# Fitting a helical minibinder to a sheet edged with charges

How can a binder cover a patch of greasy side chains while also satisfying the charges around it? That is the problem posed by this site on the Activator of Hsp90 ATPase homologue 1/2-like C-terminal domain-containing protein from Micrococcales. Its strands display valine and leucine among aspartates and an arginine, beside a glycine-rich loop.

Target sequence: MSNETASGLVSNETASAVSDRIDKSIEIAAPVERVFALVSEPGWFVNDGEYRPHQIDRDGDVSLVRDPVHGDFGILTVELDAPHHVVFRWVGEGAGSTLLEFFVEEYDGGARLRVVETGFASLPGSDADRRAAFEGNSQGWDIELGVARAVCESAE

Starting minibinder, 63 residues: QSEADRLLDMNAKAYVRLLREALEEYAGDPVKMDERLAELRRGYPGRKAPLEAMQEEERRAAQ

Predicted complex (target, then binder):
Amino acid sequence: MSNETASGLVSNETASAVSDRIDKSIEIAAPVERVFALVSEPGWFVNDGEYRPHQIDRDGDVSLVRDPVHGDFGILTVELDAPHHVVFRWVGEGAGSTLLEFFVEEYDGGARLRVVETGFASLPGSDADRRAAFEGNSQGWDIELGVARAVCESAE
Amino acid sequence: QSEADRLLDMNAKAYVRLLREALEEYAGDPVKMDERLAELRRGYPGRKAPLEAMQEEERRAAQ
């Protein structure tokens, strides 16, 4: 009778130590097109908890996002499917990089923004460095999704 | 516009062009791609890994 023998709870503990996917969403009271315009800007999430525009130098699908506080970042736009999906990859970091995706869909008269980041296992460094990257970015996306909502909901 | 600002702008434009050229030239060769990107990174002053920079600032802000 009891499902508490819980064969589902015998998940691999190494799987929990190899967290490799961030997948978070926020609902935004703004049109899909407004949300997509923000999140398709390379490096829109590079800030200190409030959106700021960046100087961006571009060549084709590669953008160099120049931030006065955090430095300069190479970003490849891997896919751009307006107004629903954009894929970025960090470039210039040597071996390995995460893949970053934003999905925007109509939801309840506004939009749902979803961020997916994968590939932390490919990053250089120790396992501790990779776990710190995953955990830090996971918390960071909670903040930056809120930034996106604040920007999009305060626009006309 | 200071001469230092002009040099930084020139360096940024050269770097982004070289990144794009590397991505095209070594698309089928991940080992050579990584070697070239690392070389370009070492030659571009003041650069930080975007992931590390975002994480560090967000951790600090959360404290």

All structures and binding effects here are computed rather than measured.

At the start, the binder's first helix lays Y15, V16, L19 and L23 over the target's V62, L64 and V91. Binder D9, K13 and R20 form salt bridges with target R66, D57 and D59, respectively, while Y44 reaches from the second helix to target L64 and D72. Each step makes substitutions in the baseline, the best binder design so far.

## Step 1: G43→A

Q: Is any binding penalty predicted from G43→A?

A: None, and no bonus either, so the baseline stays. Neither residue at this second-helix position holds a steady contact with the target. The binder shifts and its P50 leaves target F73, apparently at no net cost.

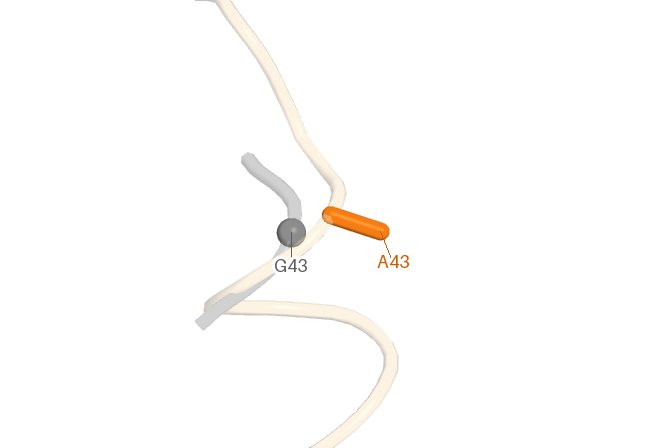
G43→A, with the old side chain gray and the new one orange; target residues, blue in these close-ups, are too distant to appear here. Here and below, any dashes link polar atoms that lie close in one sampled model; the text follows the consensus of the predictions, so the two can differ.

## Step 2: D9→L and Y15→K

Q: Is the variant with D9→L and Y15→K expected to outperform the baseline?

A: No, it is predicted to bind far worse, with no reliable placement on the target. Leucine cannot reproduce D9's hydrogen bond to target Q55 or salt bridge with target R66. Lysine puts a charge where Y15 covers target L64. Either change could be responsible, and both are dropped.

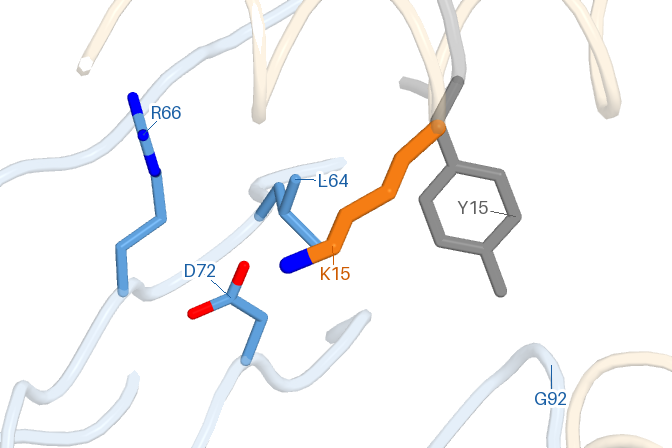
Y15→K laid onto the baseline pose, with target L64, R66, D72 and G92.

## Step 3: A4→G

Q: Does the modelled binder bind better with A4→G?

A: No, far worse, and its predicted position becomes uncertain. A4 has no lasting target contact to explain this. Glycine's flexibility may loosen the start of the first helix. Alanine stays.

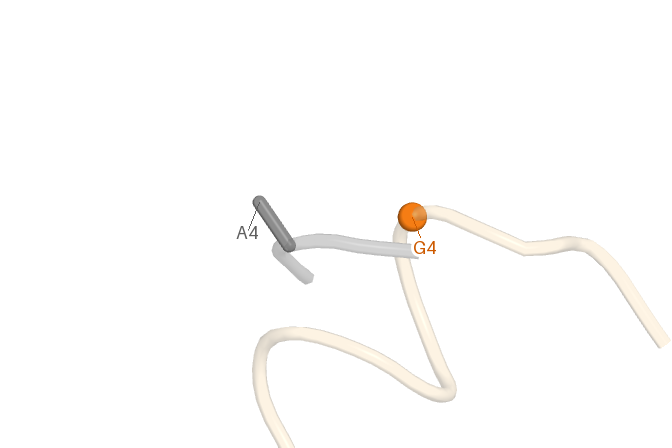
A4→G laid onto the baseline pose, with no target residue close enough to draw.

## Step 4: K32→R

Q: Would K32→R make a stronger or a weaker candidate?

A: Much weaker, by prediction, so lysine remains. K32, in the second helix, does not steadily engage the target, and arginine preserves its charge. Yet no convincing complex emerges, a result the contacts leave unexplained.

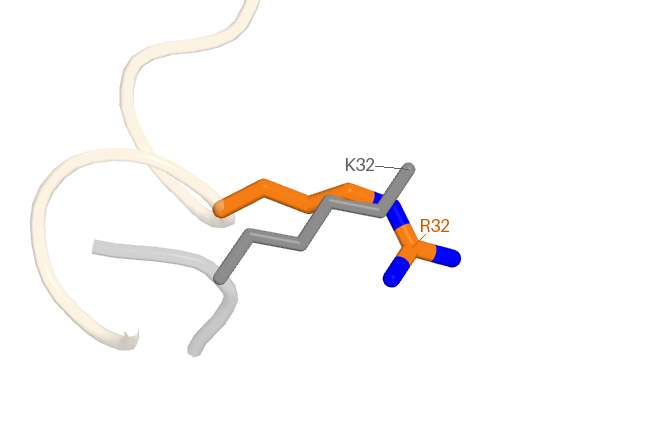
K32→R overlaid on the baseline pose, with no target residue in drawing range.

## Step 5: A12→Y and R47→L

Q: Is there a binding penalty from A12→Y with R47→L?

A: Yes, a large predicted one, and neither is kept. In the baseline, A12 rests against target R66 and R47 only grazes target D72. The variant has no dependable pose. Tyrosine may be too bulky, or the lost positive charge may matter.

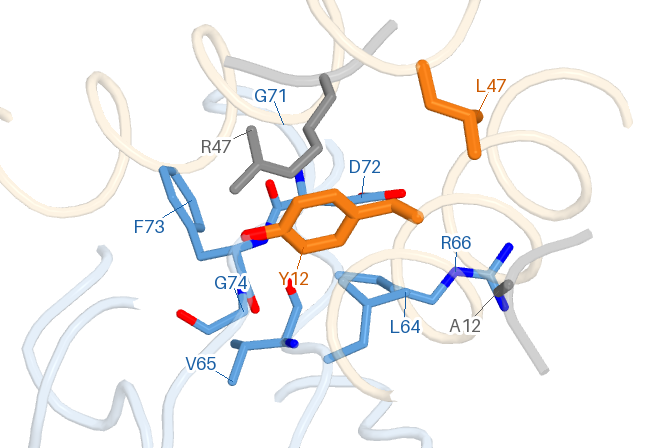
A12→Y and R47→L on the baseline pose, with target residues including L64, R66, D72 and F73.

## Step 6: Y44→D

Q: Is it fair to say that Y44→D outperforms the baseline?

A: No, its computed binding falls far short, with no clear docking arrangement. Y44 both covers target L64 and hydrogen-bonds to target D72. Aspartate lacks the ring and would bring a negative charge toward D72, which probably explains the decline. Tyrosine stays.

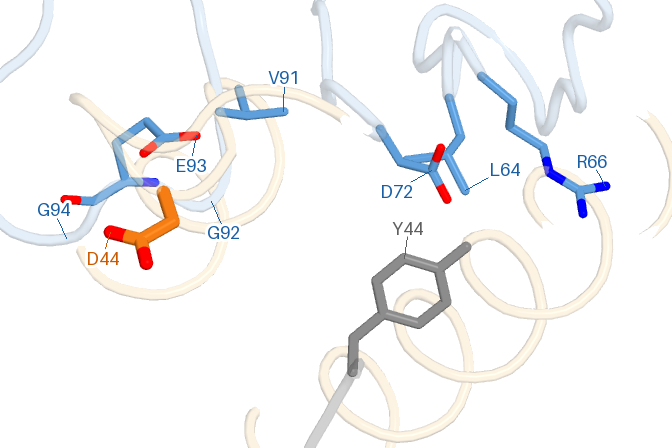
Y44→D on the baseline pose, with target L64, R66, D72 and V91 through G94.

## Step 7: A12→R and P50→I

Q: Does the binder bind better with A12→R and P50→I?

A: No, worse in the prediction, so both are discarded. R12 gains a salt bridge with target D57 and lies against target L64 and R66, but brings like charge close to R66. The binder shifts: its D9 loses target Q55 and R66 and nears the negative D57, and its Y44 leaves target L64. I50 lacks proline's contact with target F73. Disturbed charge pairing is a plausible cause, though neither substitution is isolated.

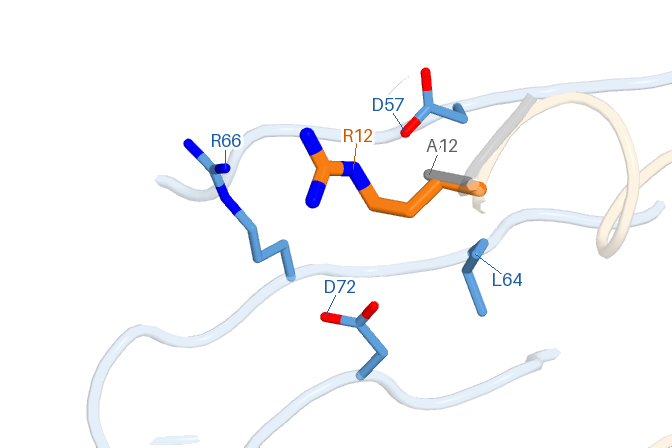
A12→R with target D57, L64, R66 and D72.

## Step 8: P50→E

Q: Would P50→E make a stronger or a weaker candidate?

A: Stronger, the prediction suggests, and it becomes the baseline. E50 gives up proline's contact with target F73 and finds no steady partner, but the binder shifts and its K48 hydrogen-bonds to the backbone of target V69. The benefit looks indirect, perhaps because removing a proline lets the second helix settle differently.

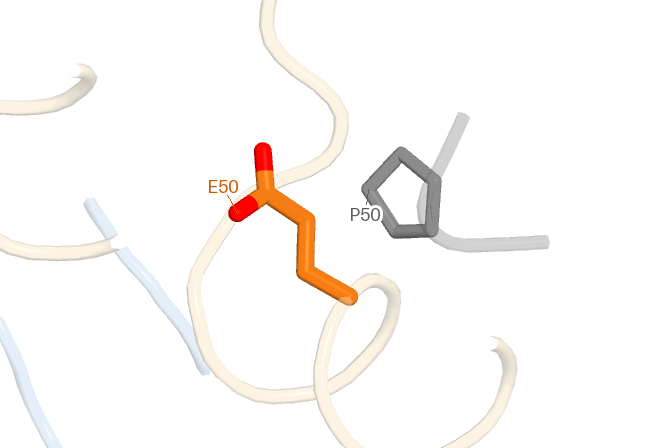
P50→E, with the old binder laid onto the new pose and no target residue near enough to draw.

## Step 9: D9→P and R47→M

Q: Do D9→P and R47→M carry a binding penalty?

A: Yes, a heavy predicted one, with no trustworthy pose, so the baseline holds. Proline removes D9's links to target Q55 and R66 and may distort the first helix. R47 now sits near the like-charged target R66 and has a backbone hydrogen bond with target D72. Any relief from neutralizing it fails to rescue the pair.

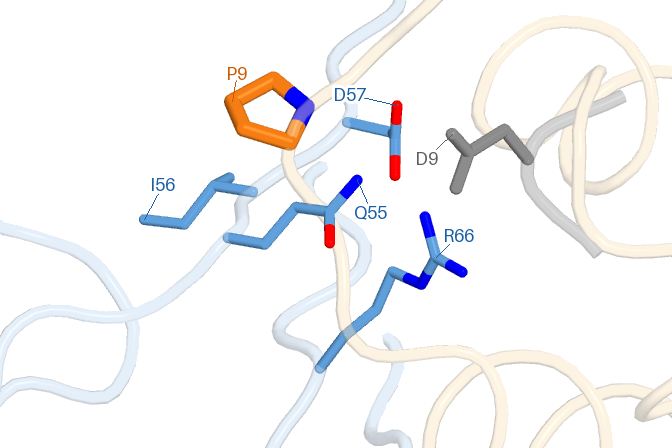
D9→P on the baseline pose, with target Q55, I56, D57 and R66.

## Step 10: D9→A and A12→R

Q: Does the variant with D9→A and A12→R outperform the baseline?

A: No, it is expected to bind far worse and is set aside. Its placement is unresolved. It removes the acid that pairs with target R66 and adds a positive charge beside that arginine. Every variant replacing D9 fares badly, which suggests that the acid matters, although each also carries a second substitution.

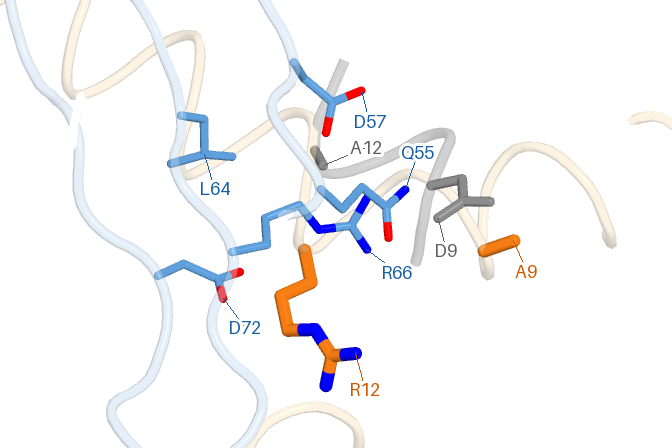
D9→A and A12→R on the baseline pose, with target Q55, D57, L64, R66 and D72.

## Step 11: L23→E

Q: Is binding better with L23→E?

A: No, it is modelled as far worse, and leucine stays. L23 nestles against target L76 and V91, whereas E23 forms a salt bridge with target R89. Binder L19 picks up target V91, and binder K48 trades target V69 for a salt bridge with D72. The new ion pairs seem unable to repay the lost hydrophobic packing.

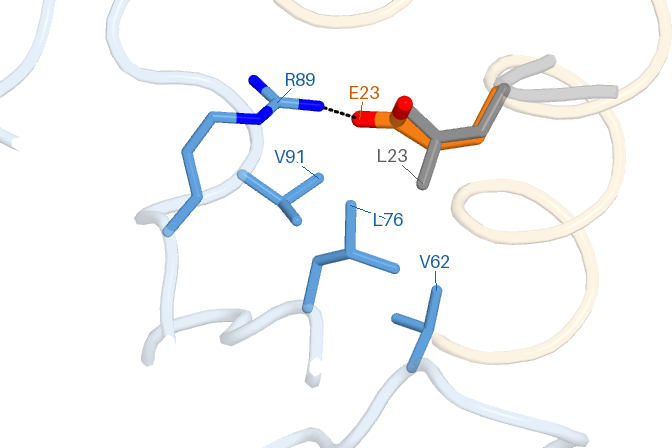
L23→E with target V62, L76, R89 and V91.

## Step 12: N11→L

Q: Would N11→L strengthen or weaken the candidate?

A: It strengthens predicted binding and is carried forward. Neither side chain steadily touches the target. Elsewhere, binder K48 leaves the backbone of target V69 to lie against target D72 in a salt bridge, while binder Y44 loses target L64. Leucine favors helices more than asparagine does, so it may steady the first helix.

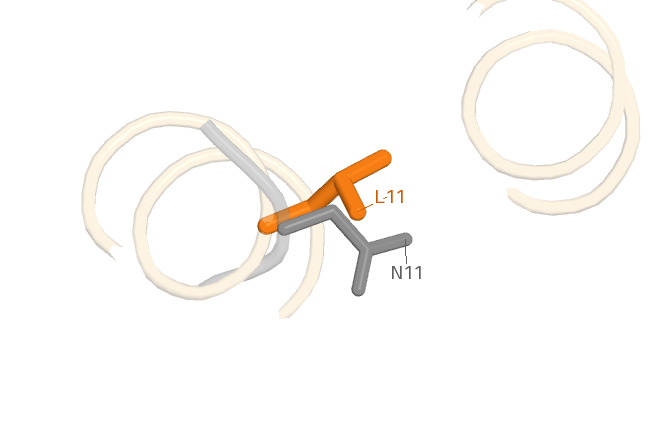
N11→L, with no target residue close enough to show.

## Step 13: R41→L

Q: Is there any binding penalty from R41→L?

A: Yes, a large computed penalty, so arginine remains. R41 lies along target G92 and E93 and hydrogen-bonds to the G92 backbone. Leucine still touches G92, but its side chain cannot donate that bond. Binder Y44 regains target L64, while binder K13 loses target D57 and binder L23 loses target L76. This loop appears to prefer a polar partner.

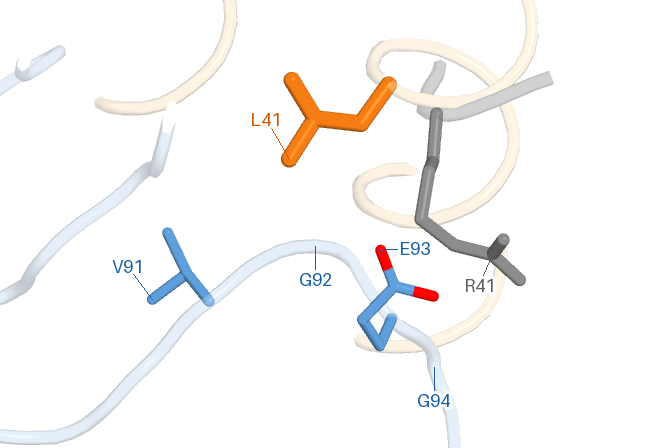
R41→L with target V91, G92, E93 and G94.

## Step 14: K48→R

Q: Can K48→R be said to outperform the baseline?

A: No, it underperforms in predicted binding and is not kept. K48 has both packing and a salt bridge with target D72, while R48 holds no stable contact. The charge is unchanged, so arginine's longer, broader side chain may fit less well.

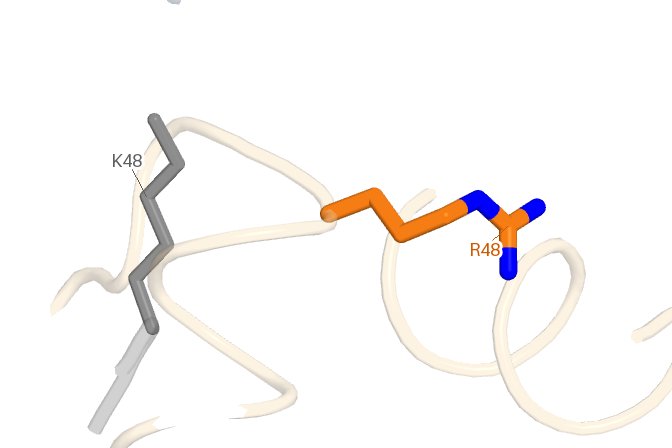
K48→R, with the old binder laid onto the new pose and no target residue in drawing range.

## Step 15: P45→E and Q55→R

Q: Does the binder bind better with P45→E and Q55→R in its second helix?

A: Yes, it is predicted to, and both join the baseline. Neither position steadily meets the target before or after. Binder Y44 recovers target L64, and binder K48 loses its packing against target D72 but keeps the salt bridge. Replacing proline may regularize the helix, but the credit cannot be assigned to either substitution.

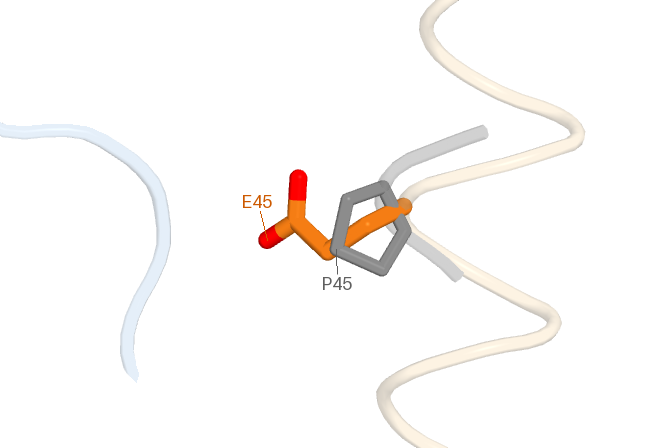
P45→E, with no target residue near enough to appear.

## Step 16: L37→A

Q: Would L37→A give a stronger or a weaker candidate?

A: Neither; predicted binding seems equivalent, and the baseline is unchanged. L37 leans on target V91 from the second helix, whereas alanine only brushes target G92. Leucine's bulk here appears dispensable.

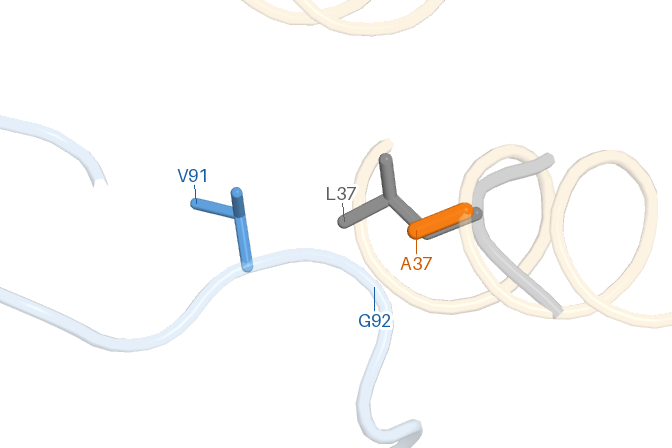
L37→A with target V91 and G92.

## Step 17: L37→K

Q: Does L37→K bring a binding penalty?

A: Yes, a severe one is predicted, with no credible bound arrangement, so leucine stays. Since alanine is tolerated, lost packing against target V91 is an unlikely explanation. The more probable cost is placing a long, charged side chain beside that nonpolar residue.

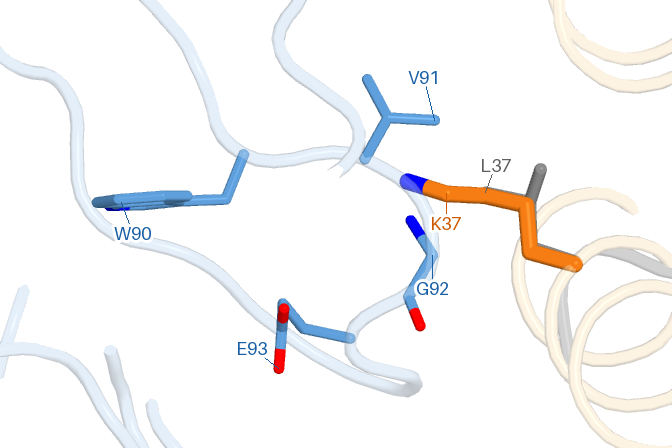
L37→K on the baseline pose, with target W90, V91, G92 and E93.

## The design with N11→L, P45→E, P50→E and Q55→R

The best design comes from step 15. Its interface is modelled with confidence, and it is predicted to bind far better than the starting design.

Final sequence: QSEADRLLDMLAKAYVRLLREALEEYAGDPVKMDERLAELRRGYEGRKAELEAMREEERRAAQ

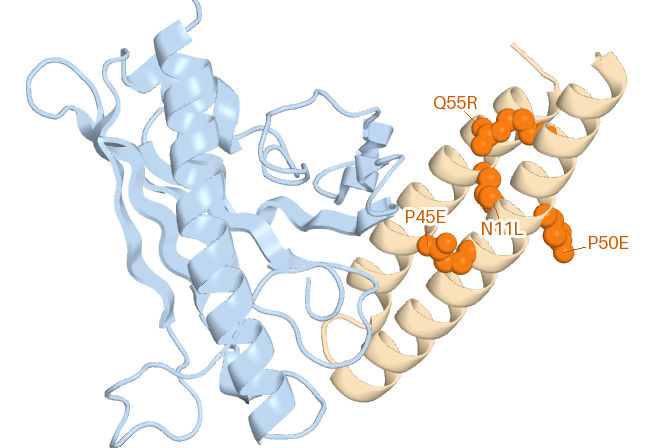
The final complex, with the target pale blue, the binder pale orange and the side chains that differ from the start as orange spheres.

## What does this target want from a binder?

The predictions favor a nonpolar center on the first helix: binder Y15 on target L64, V16 across target D57 to D59 and V62 to L64, L19 on target V62, and L23 on target L76 and V91. Around it, binder D9, K13 and R20 complement target R66, D57 and D59, with a small A12 beside R66. Of these positions, only L23 is tested alone.

On the second helix, they favor tyrosine at 44 for target L64 and D72, and lysine at 48 for target D72. Arginine at 41 bonds to the target's G92 backbone and, in the final design, pairs with its E93. Position 37 accepts leucine or alanine.

The predictions argue against glutamate at 23, lysine at 37, leucine at 41, aspartate at 44 and arginine at 48, and less directly against losing D9 or enlarging A12. Positions away from the interface deserve care too: A4→G and K32→R are costly, while all the retained substitutions lack steady target contacts and may help by supporting the helices.